Researcher: The target is sporulation protein YqfC, from Clostridiales Family XVII. Incertae Sedis: MSGKGRTIQRFTEILEIPPEVLVNVPRVEVVGHLQFRVENHRGLEQYEPHRVVLRIPDGRLIVTGRELVIGWIDKNELLVTGQVRSLVFKAGNL

The starting design is a 63-residue minibinder: QLTFELVGNDLEENIKNMQEFLREYLKYLEENRDEDVSDDDIFDRVIDMFHILKSMVLAAAAQ

Modelled complex:
């Protein structure tokens, strides 16, 4: 009835994000205060030494810091180095 | 109207100037955006410019 395998699978299904949703979300990796990397972004909206703003499917990713510079950029990935202070996901401008 | 110039072969200074140029380039593209230019078009241009400038800066440093 309450088989452990089924209960654990049910627990996971309730708490985890379905794999099909993960394809369309930004993936952010932060290494200390030294850098961040973003995948699945929708473009660069603002690039300043203290502020980087990326478009994402559901809004914007706003990163603040100091001496932020683009280390690498292509259609799938942005790498920024410098002093990272904050990363904020902001809902779209509806 | 926007121009990028190398300052000799000083890698650090040229990288700094490259980054400042990219900031101004993005502003320029947004300010001069025609109706049929998408966000993807703007982004592609910034990507292209980054790699062009990186190549120029690296080439100057290798002399």
């Amino acid at each position: 009835m309450s088989g452990k395998g089924r209960t654990i699978q049910r627990f996971t299904e309730i708490l985890e994000i379905p794999p099909e949703v993960l394809v369309n979300v930004p993936r952010v990796e932060v290494v200390g205060h030294l850098q961040f990397r973003v995948e699945n972004h929708r473009g660069l909206e603002q690039y300043e030494p203290h502020r980087v703003v990326l478009r994402i499917p559901d809004g914007r990713l706003i990163v603040t810091g100091r001496e932020l510079v683009i280390g690498w950029i292509d259609k799938n990935e942005l790498l920024v180095t410098g002093q990272v202070r904050s990363l904020v996901f902001k809902a779209g401008n509806l | 109207q926007l121009t990028f110039e190398l300052v000799g072969n000083d890698l650090e200074e040229n990288i700094k100037n490259m980054q400042e140029f990219l900031r101004e380039y993005l502003k320029y593209l947004e300010e001069n955006r025609d109706e049929d230019v998408s966000d993807d078009d703007i982004f592609d241009r910034v990507i292209d410019m980054f790699h062009i400038l990186k190549s120029m800066v690296l080439a100057a440093a290798a002399q």

Where does it sit?

Modeller: Two binder helices lie against the target's strands and adjoining loops. Helix 1 covers the area around target Y47 and E48, while helix 2 follows target I70 to K75. Both reach target R55. All structures and outcomes here come from comparing computed interfaces, with nothing measured.

Researcher: Binder K27 forms a salt bridge with target E48, and binder V46 grazes target L44 and I73. Tell me whether K27Y with V46L leaves binding better or worse than at the start.

Modeller: Far worse, by prediction, with no reliable placement for the binder. Losing the charge pair or crowding the interface with leucine could each contribute.

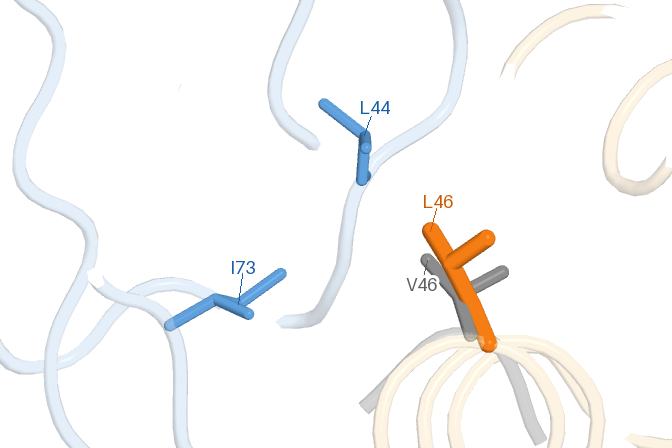
V46L overlaid on the earlier pose near target L44 and I73, with the old side chain gray, the new orange and target residues blue. Dashes in these pictures mark polar contacts in a single prediction; some don't hold up in repeat predictions, and the text doesn't count them.

Researcher: Binder Q19 hydrogen-bonds to target Y47 and the I70 backbone, and binder F50 rests on target I70 through I73. Is binding preserved in the Q19H, F50Y variant?

Modeller: No, predicted binding is sharply reduced, and no convincing complex forms. Histidine may miss glutamine's hydrogen bonds, or tyrosine's hydroxyl may be costly to bury.

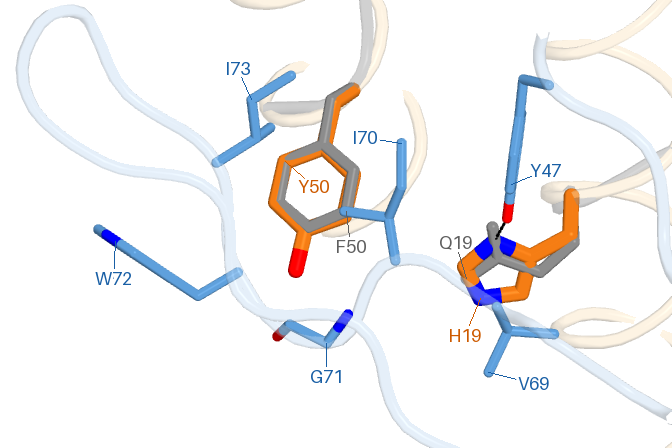
F50Y and Q19H with target Y47 and V69 through I73.

Researcher: Binder D39 pairs with target R55, and binder I47 lies against target I73, D74 and K75. Is binding gained or reduced with D39Y and I47W?

Modeller: Reduced, in the model. The binder shifts, putting Y39 against target K4 and W47 against target I14. The original site may not accommodate these large rings.

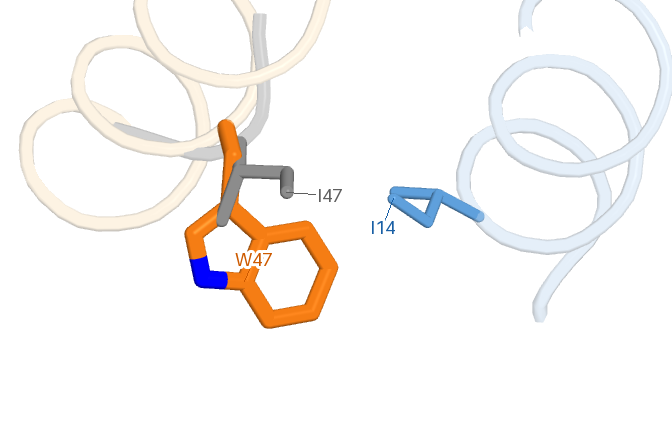
I47W by target I14, with the old binder overlaid on the new pose.

Researcher: Binder R23 lies along target Y47, E48 and P49 and hydrogen-bonds to the L68 backbone. Binder D44 pairs with target K75. Do R23A and D44Y reduce affinity?

Modeller: Yes, predicted affinity falls steeply, and the binder's position becomes uncertain. Alanine lacks arginine's reach and tyrosine lacks aspartate's charge, so either could be responsible.

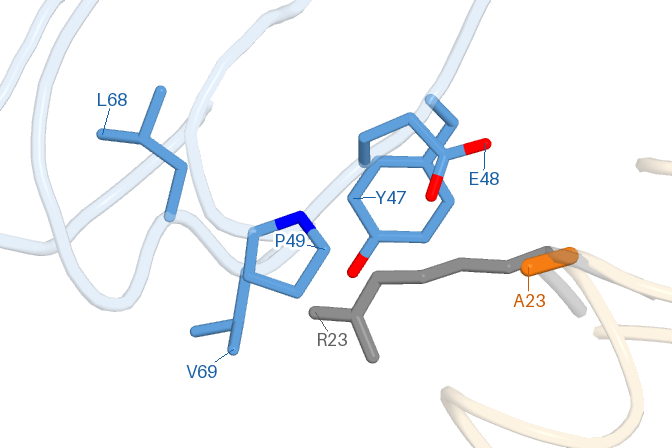
R23A on the earlier pose, near target Y47, E48, P49 and L68.

Researcher: Tell me whether K27R with D44E, at the salt bridges to target E48 and K75, leaves binding better or worse.

Modeller: Far worse, as computed, with no dependable pose. Both charges survive, so side-chain length or shape may matter in at least one pair.

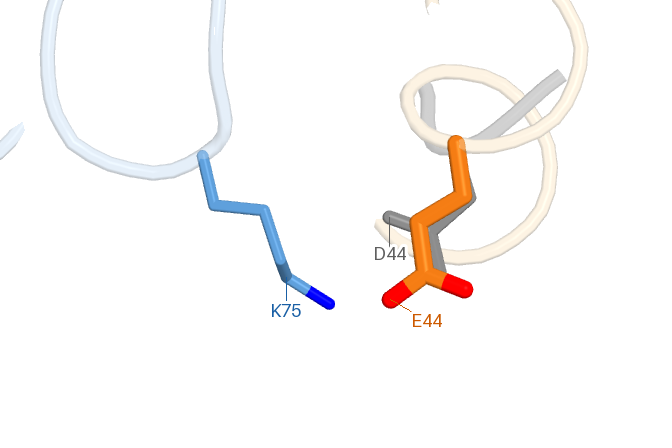
D44E on the earlier pose, beside target K75.

Researcher: Binder F43 nestles against target H41, G43, L44 and I73. Is binding preserved in the F43S variant?

Modeller: No, modelled binding is reduced. Serine only brushes target H41 and G43, probably leaving bare some surface that the ring covers.

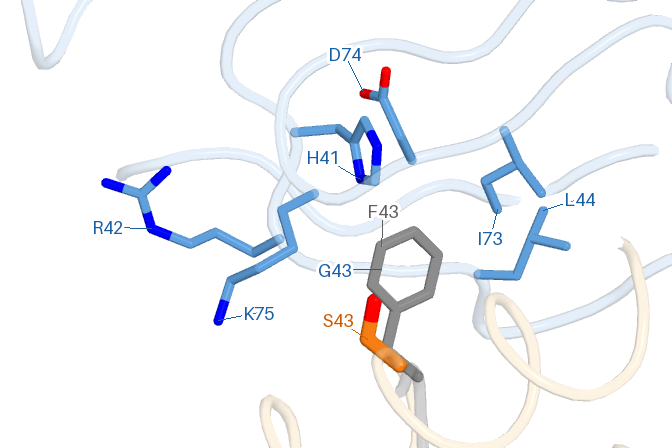
F43S with target H41 through L44 and I73 through K75.

Researcher: Binder R23 reaches the target's L68 backbone, and binder L26 contacts target L44 and Q46. Is binding gained or reduced with R23M and L26K?

Modeller: Greatly reduced, by prediction, with no settled docking. Methionine cannot donate arginine's hydrogen bond, and lysine may put a charge where a nonpolar group fits better.

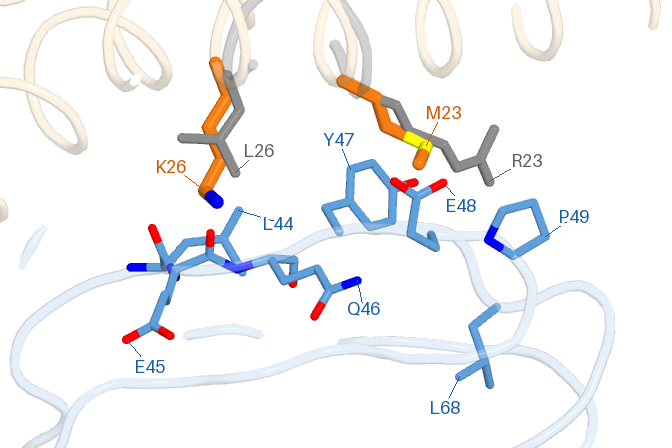
R23M and L26K on the earlier pose, with target L44 through P49 and L68.

Researcher: Binder K54, on helix 2, just grazes target W72. Does K54R reduce affinity?

Modeller: No, predicted affinity increases. Arginine lies against target W72, plausibly because its flat, charged end suits an aromatic ring. This variant becomes the incumbent, the base for further swaps.

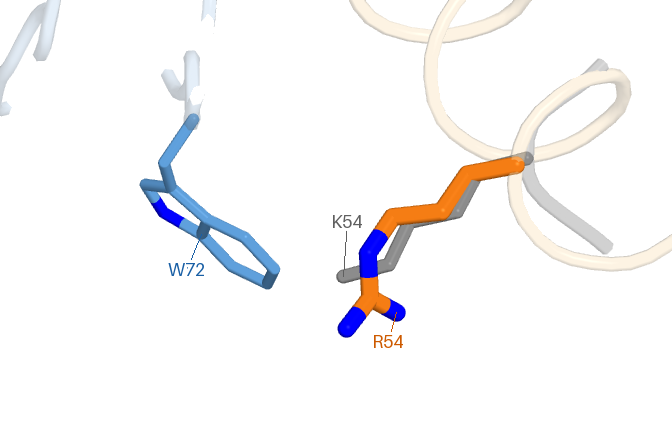
K54R beside target W72.

Researcher: Binder F50 covers target I70 through I73, and binder R54 now meets target W72. Tell me whether F50M with R54V leaves binding better or worse than the incumbent's.

Modeller: Far worse, in the model. The binder relocates, with M50 skimming target I14 and V54 skimming target L22 and V28. Losing both flat groups probably weakens the hold around target W72.

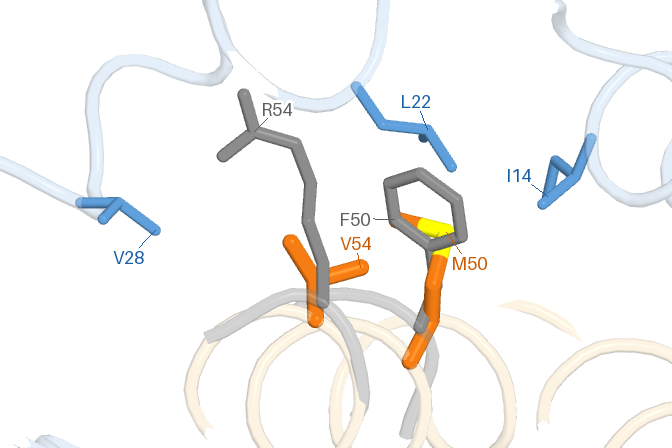
F50M and R54V near target I14, L22 and V28, with the old binder overlaid on the new pose.

Researcher: Binder N17, on helix 1, has no lasting target contact, while binder F43 meets target H41, G43, L44 and I73. Is binding preserved in the N17A, F43S variant?

Modeller: Preserved and improved, by prediction, so both swaps join the incumbent. Binder A17 has no steady partner and S43 only brushes target G43, so contacts don't explain the gain. Alanine may stabilize the helix, but this variant also differs from the earlier F43S one by carrying R54, so N17A's effect isn't isolated.

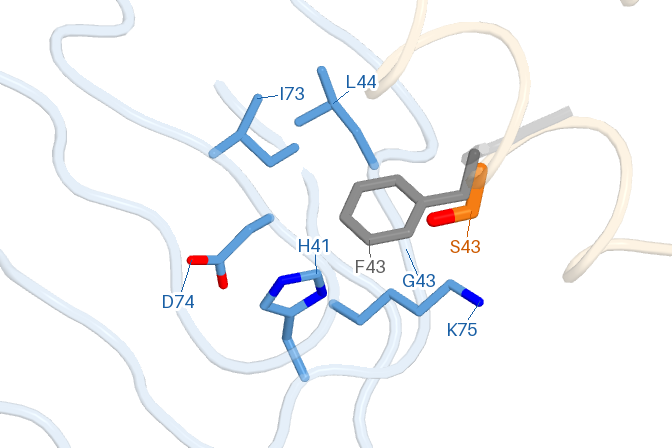
F43S with target H41, G43, L44 and I73 through K75.

Researcher: Binder D39 forms a salt bridge with target R55. Is binding gained or reduced with D39R?

Modeller: Reduced, as computed. Arginine still touches target R55 and makes a backbone hydrogen bond to it. Binder D40 gains a salt bridge to that residue, while binder E30 loses its own and binder R33 moves away. Putting two positive charges together is the likely cost.

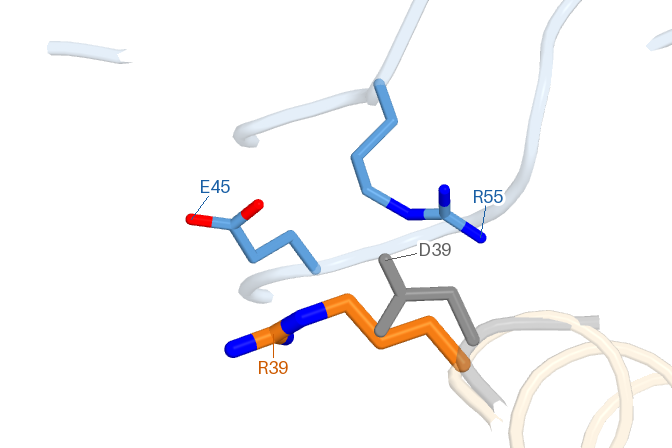
D39R with target E45 and R55.

Researcher: Binder K27 pairs with target E48, and binder R54 leans on target W72. Do K27E and R54K reduce affinity?

Modeller: Yes, expected affinity drops sharply, and no trustworthy pose emerges. Glutamate probably repels target E48, while lysine may give up the packing on target W72.

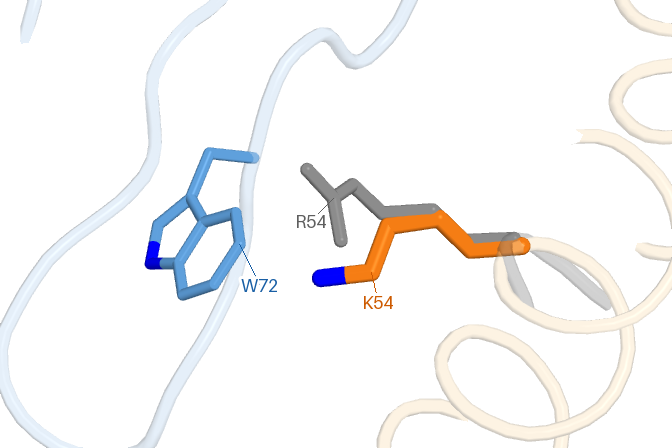
R54K on the earlier pose, beside target W72.

Researcher: Tell me whether K27H with D39Y, replacing the charged partners of target E48 and R55, leaves binding better or worse than the incumbent's.

Modeller: Worse, by prediction. Histidine hydrogen-bonds to target E48, tyrosine rests on target R55, and binder S43 gains contact with target G43 and the L44 backbone. That apparently doesn't make up for losing both salt bridges, along with binder E30's bridge to target R55.

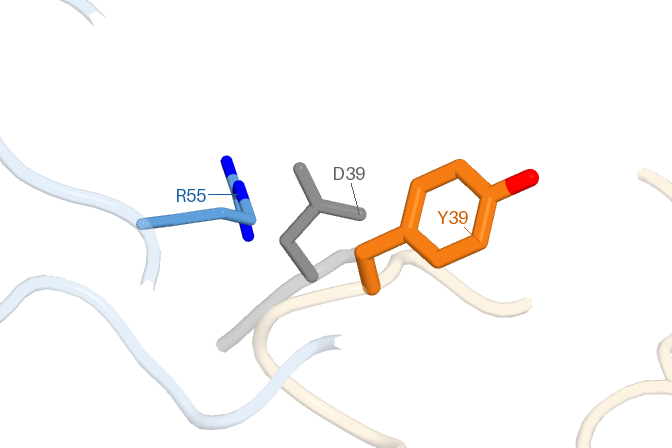
D39Y beside target R55.

Researcher: Binder F50 and R54 both contact target W72, with F50 spanning target I70 to I73. Is binding preserved in the F50Y, R54K variant?

Modeller: No, modelled binding is greatly reduced, and the binder cannot be placed with confidence. Both variants containing F50Y fare badly, suggesting the hydroxyl fits poorly, though neither tests it alone.

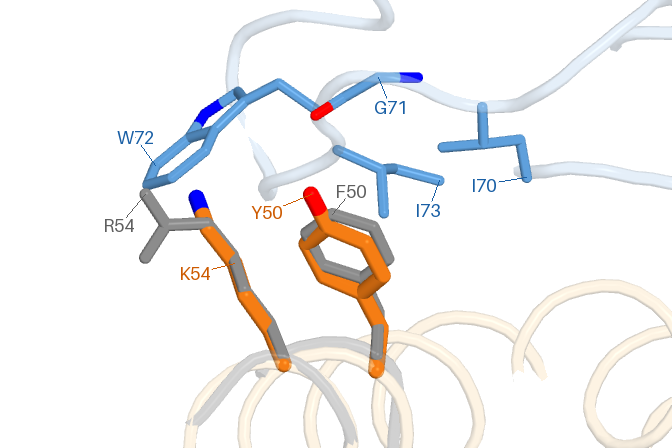
F50Y and R54K on the earlier pose, with target I70 through I73.

Researcher: Binder R23 spans target Y47, E48, P49 and the L68 backbone. Is binding gained or reduced with R23I alone?

Modeller: Greatly reduced, in the model. The pose changes, and isoleucine lands on target L15. A short, branched side chain presumably cannot replace arginine's reach and hydrogen bond, which fits the alanine and methionine variants too.

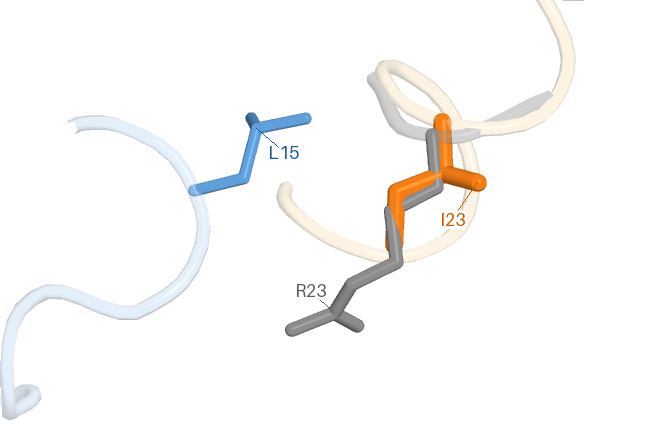
R23I by target L15, with the old binder overlaid on the new pose.

Researcher: On helix 1, binder I15 has no steady target contact, and binder E30 pairs with target R55. Do I15E and E30Q reduce affinity?

Modeller: No, predicted affinity increases, and both swaps enter the incumbent. Glutamine trades the salt bridge for a hydrogen bond to the target's E45 backbone, and binder R33 no longer sits near the like-charged target R55. Either change might help, though I15E could also contribute indirectly.

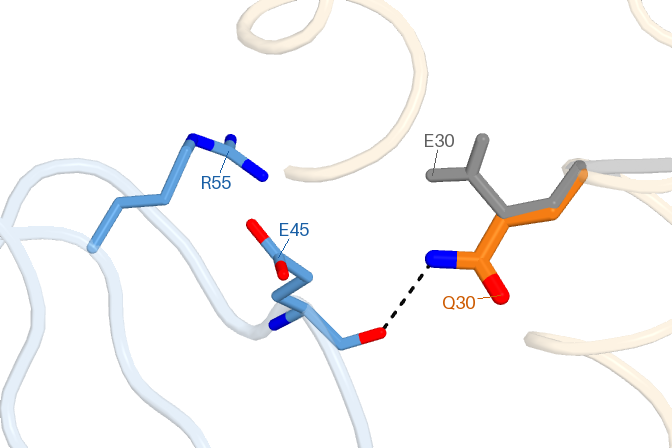
E30Q with target E45 and R55.

Researcher: Binder I47 sits against target I73, D74 and K75. Tell me whether I47M leaves binding better or worse than the incumbent's.

Modeller: Far worse, as computed. The binder docks differently, with methionine on target I14, as tryptophan is in the I47W variant. The original site seems to prefer isoleucine's compact, branched shape.

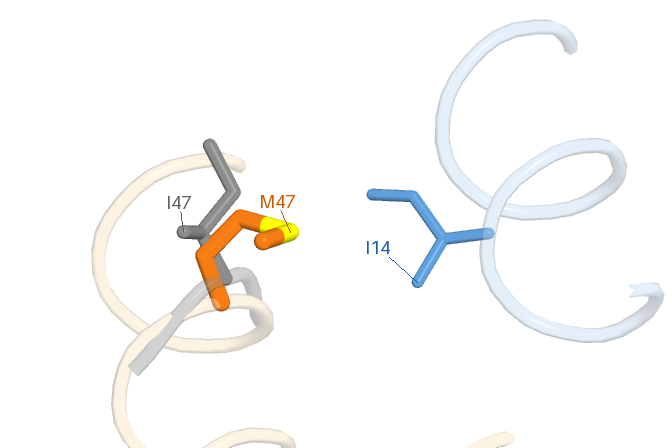
I47M by target I14, with the old binder overlaid on the new pose.

Researcher: Which design is best overall?

Modeller: The one carrying I15E, N17A, E30Q, F43S and K54R. Its interface is confidently modelled, and it is predicted to bind far better than the start: QLTFELVGNDLEENEKAMQEFLREYLKYLQENRDEDVSDDDISDRVIDMFHILRSMVLAAAAQ

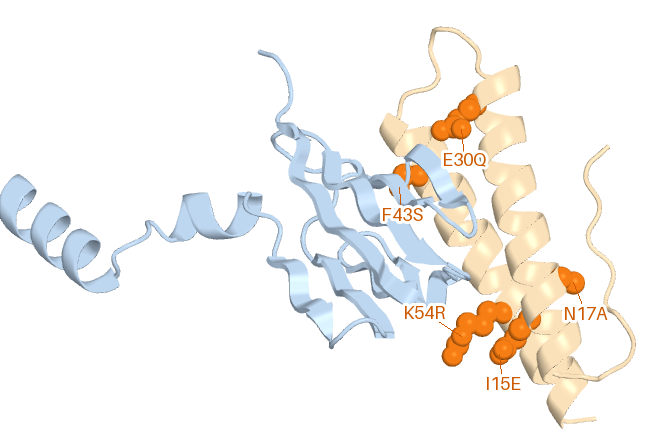
The final complex, with the target pale blue, the binder pale orange and side chains that differ from the start as orange spheres.

Researcher: What does this target want from a binder?

Modeller: On helix 1, the predictions favor a long hydrogen-bond donor, R23, reaching the target's L68 backbone, and lysine at 27 opposite target E48. Binder glutamines Q19 and Q30 bond to the target's backbone, while binder L22 and L26 supply nonpolar packing. On helix 2, they favor acidic D39 opposite target R55, branched I47 against target I73, and flat side chains, F50, H51 and R54, around target W72.

Single swaps support binder R23, D39, I47 and R54, while the rest depends on paired swaps or contacts alone. The predictions disfavor placing like charges opposite target E48 or R55, shortening binder R23, and assuming that a similar side chain, such as methionine for isoleucine, will fit equally well.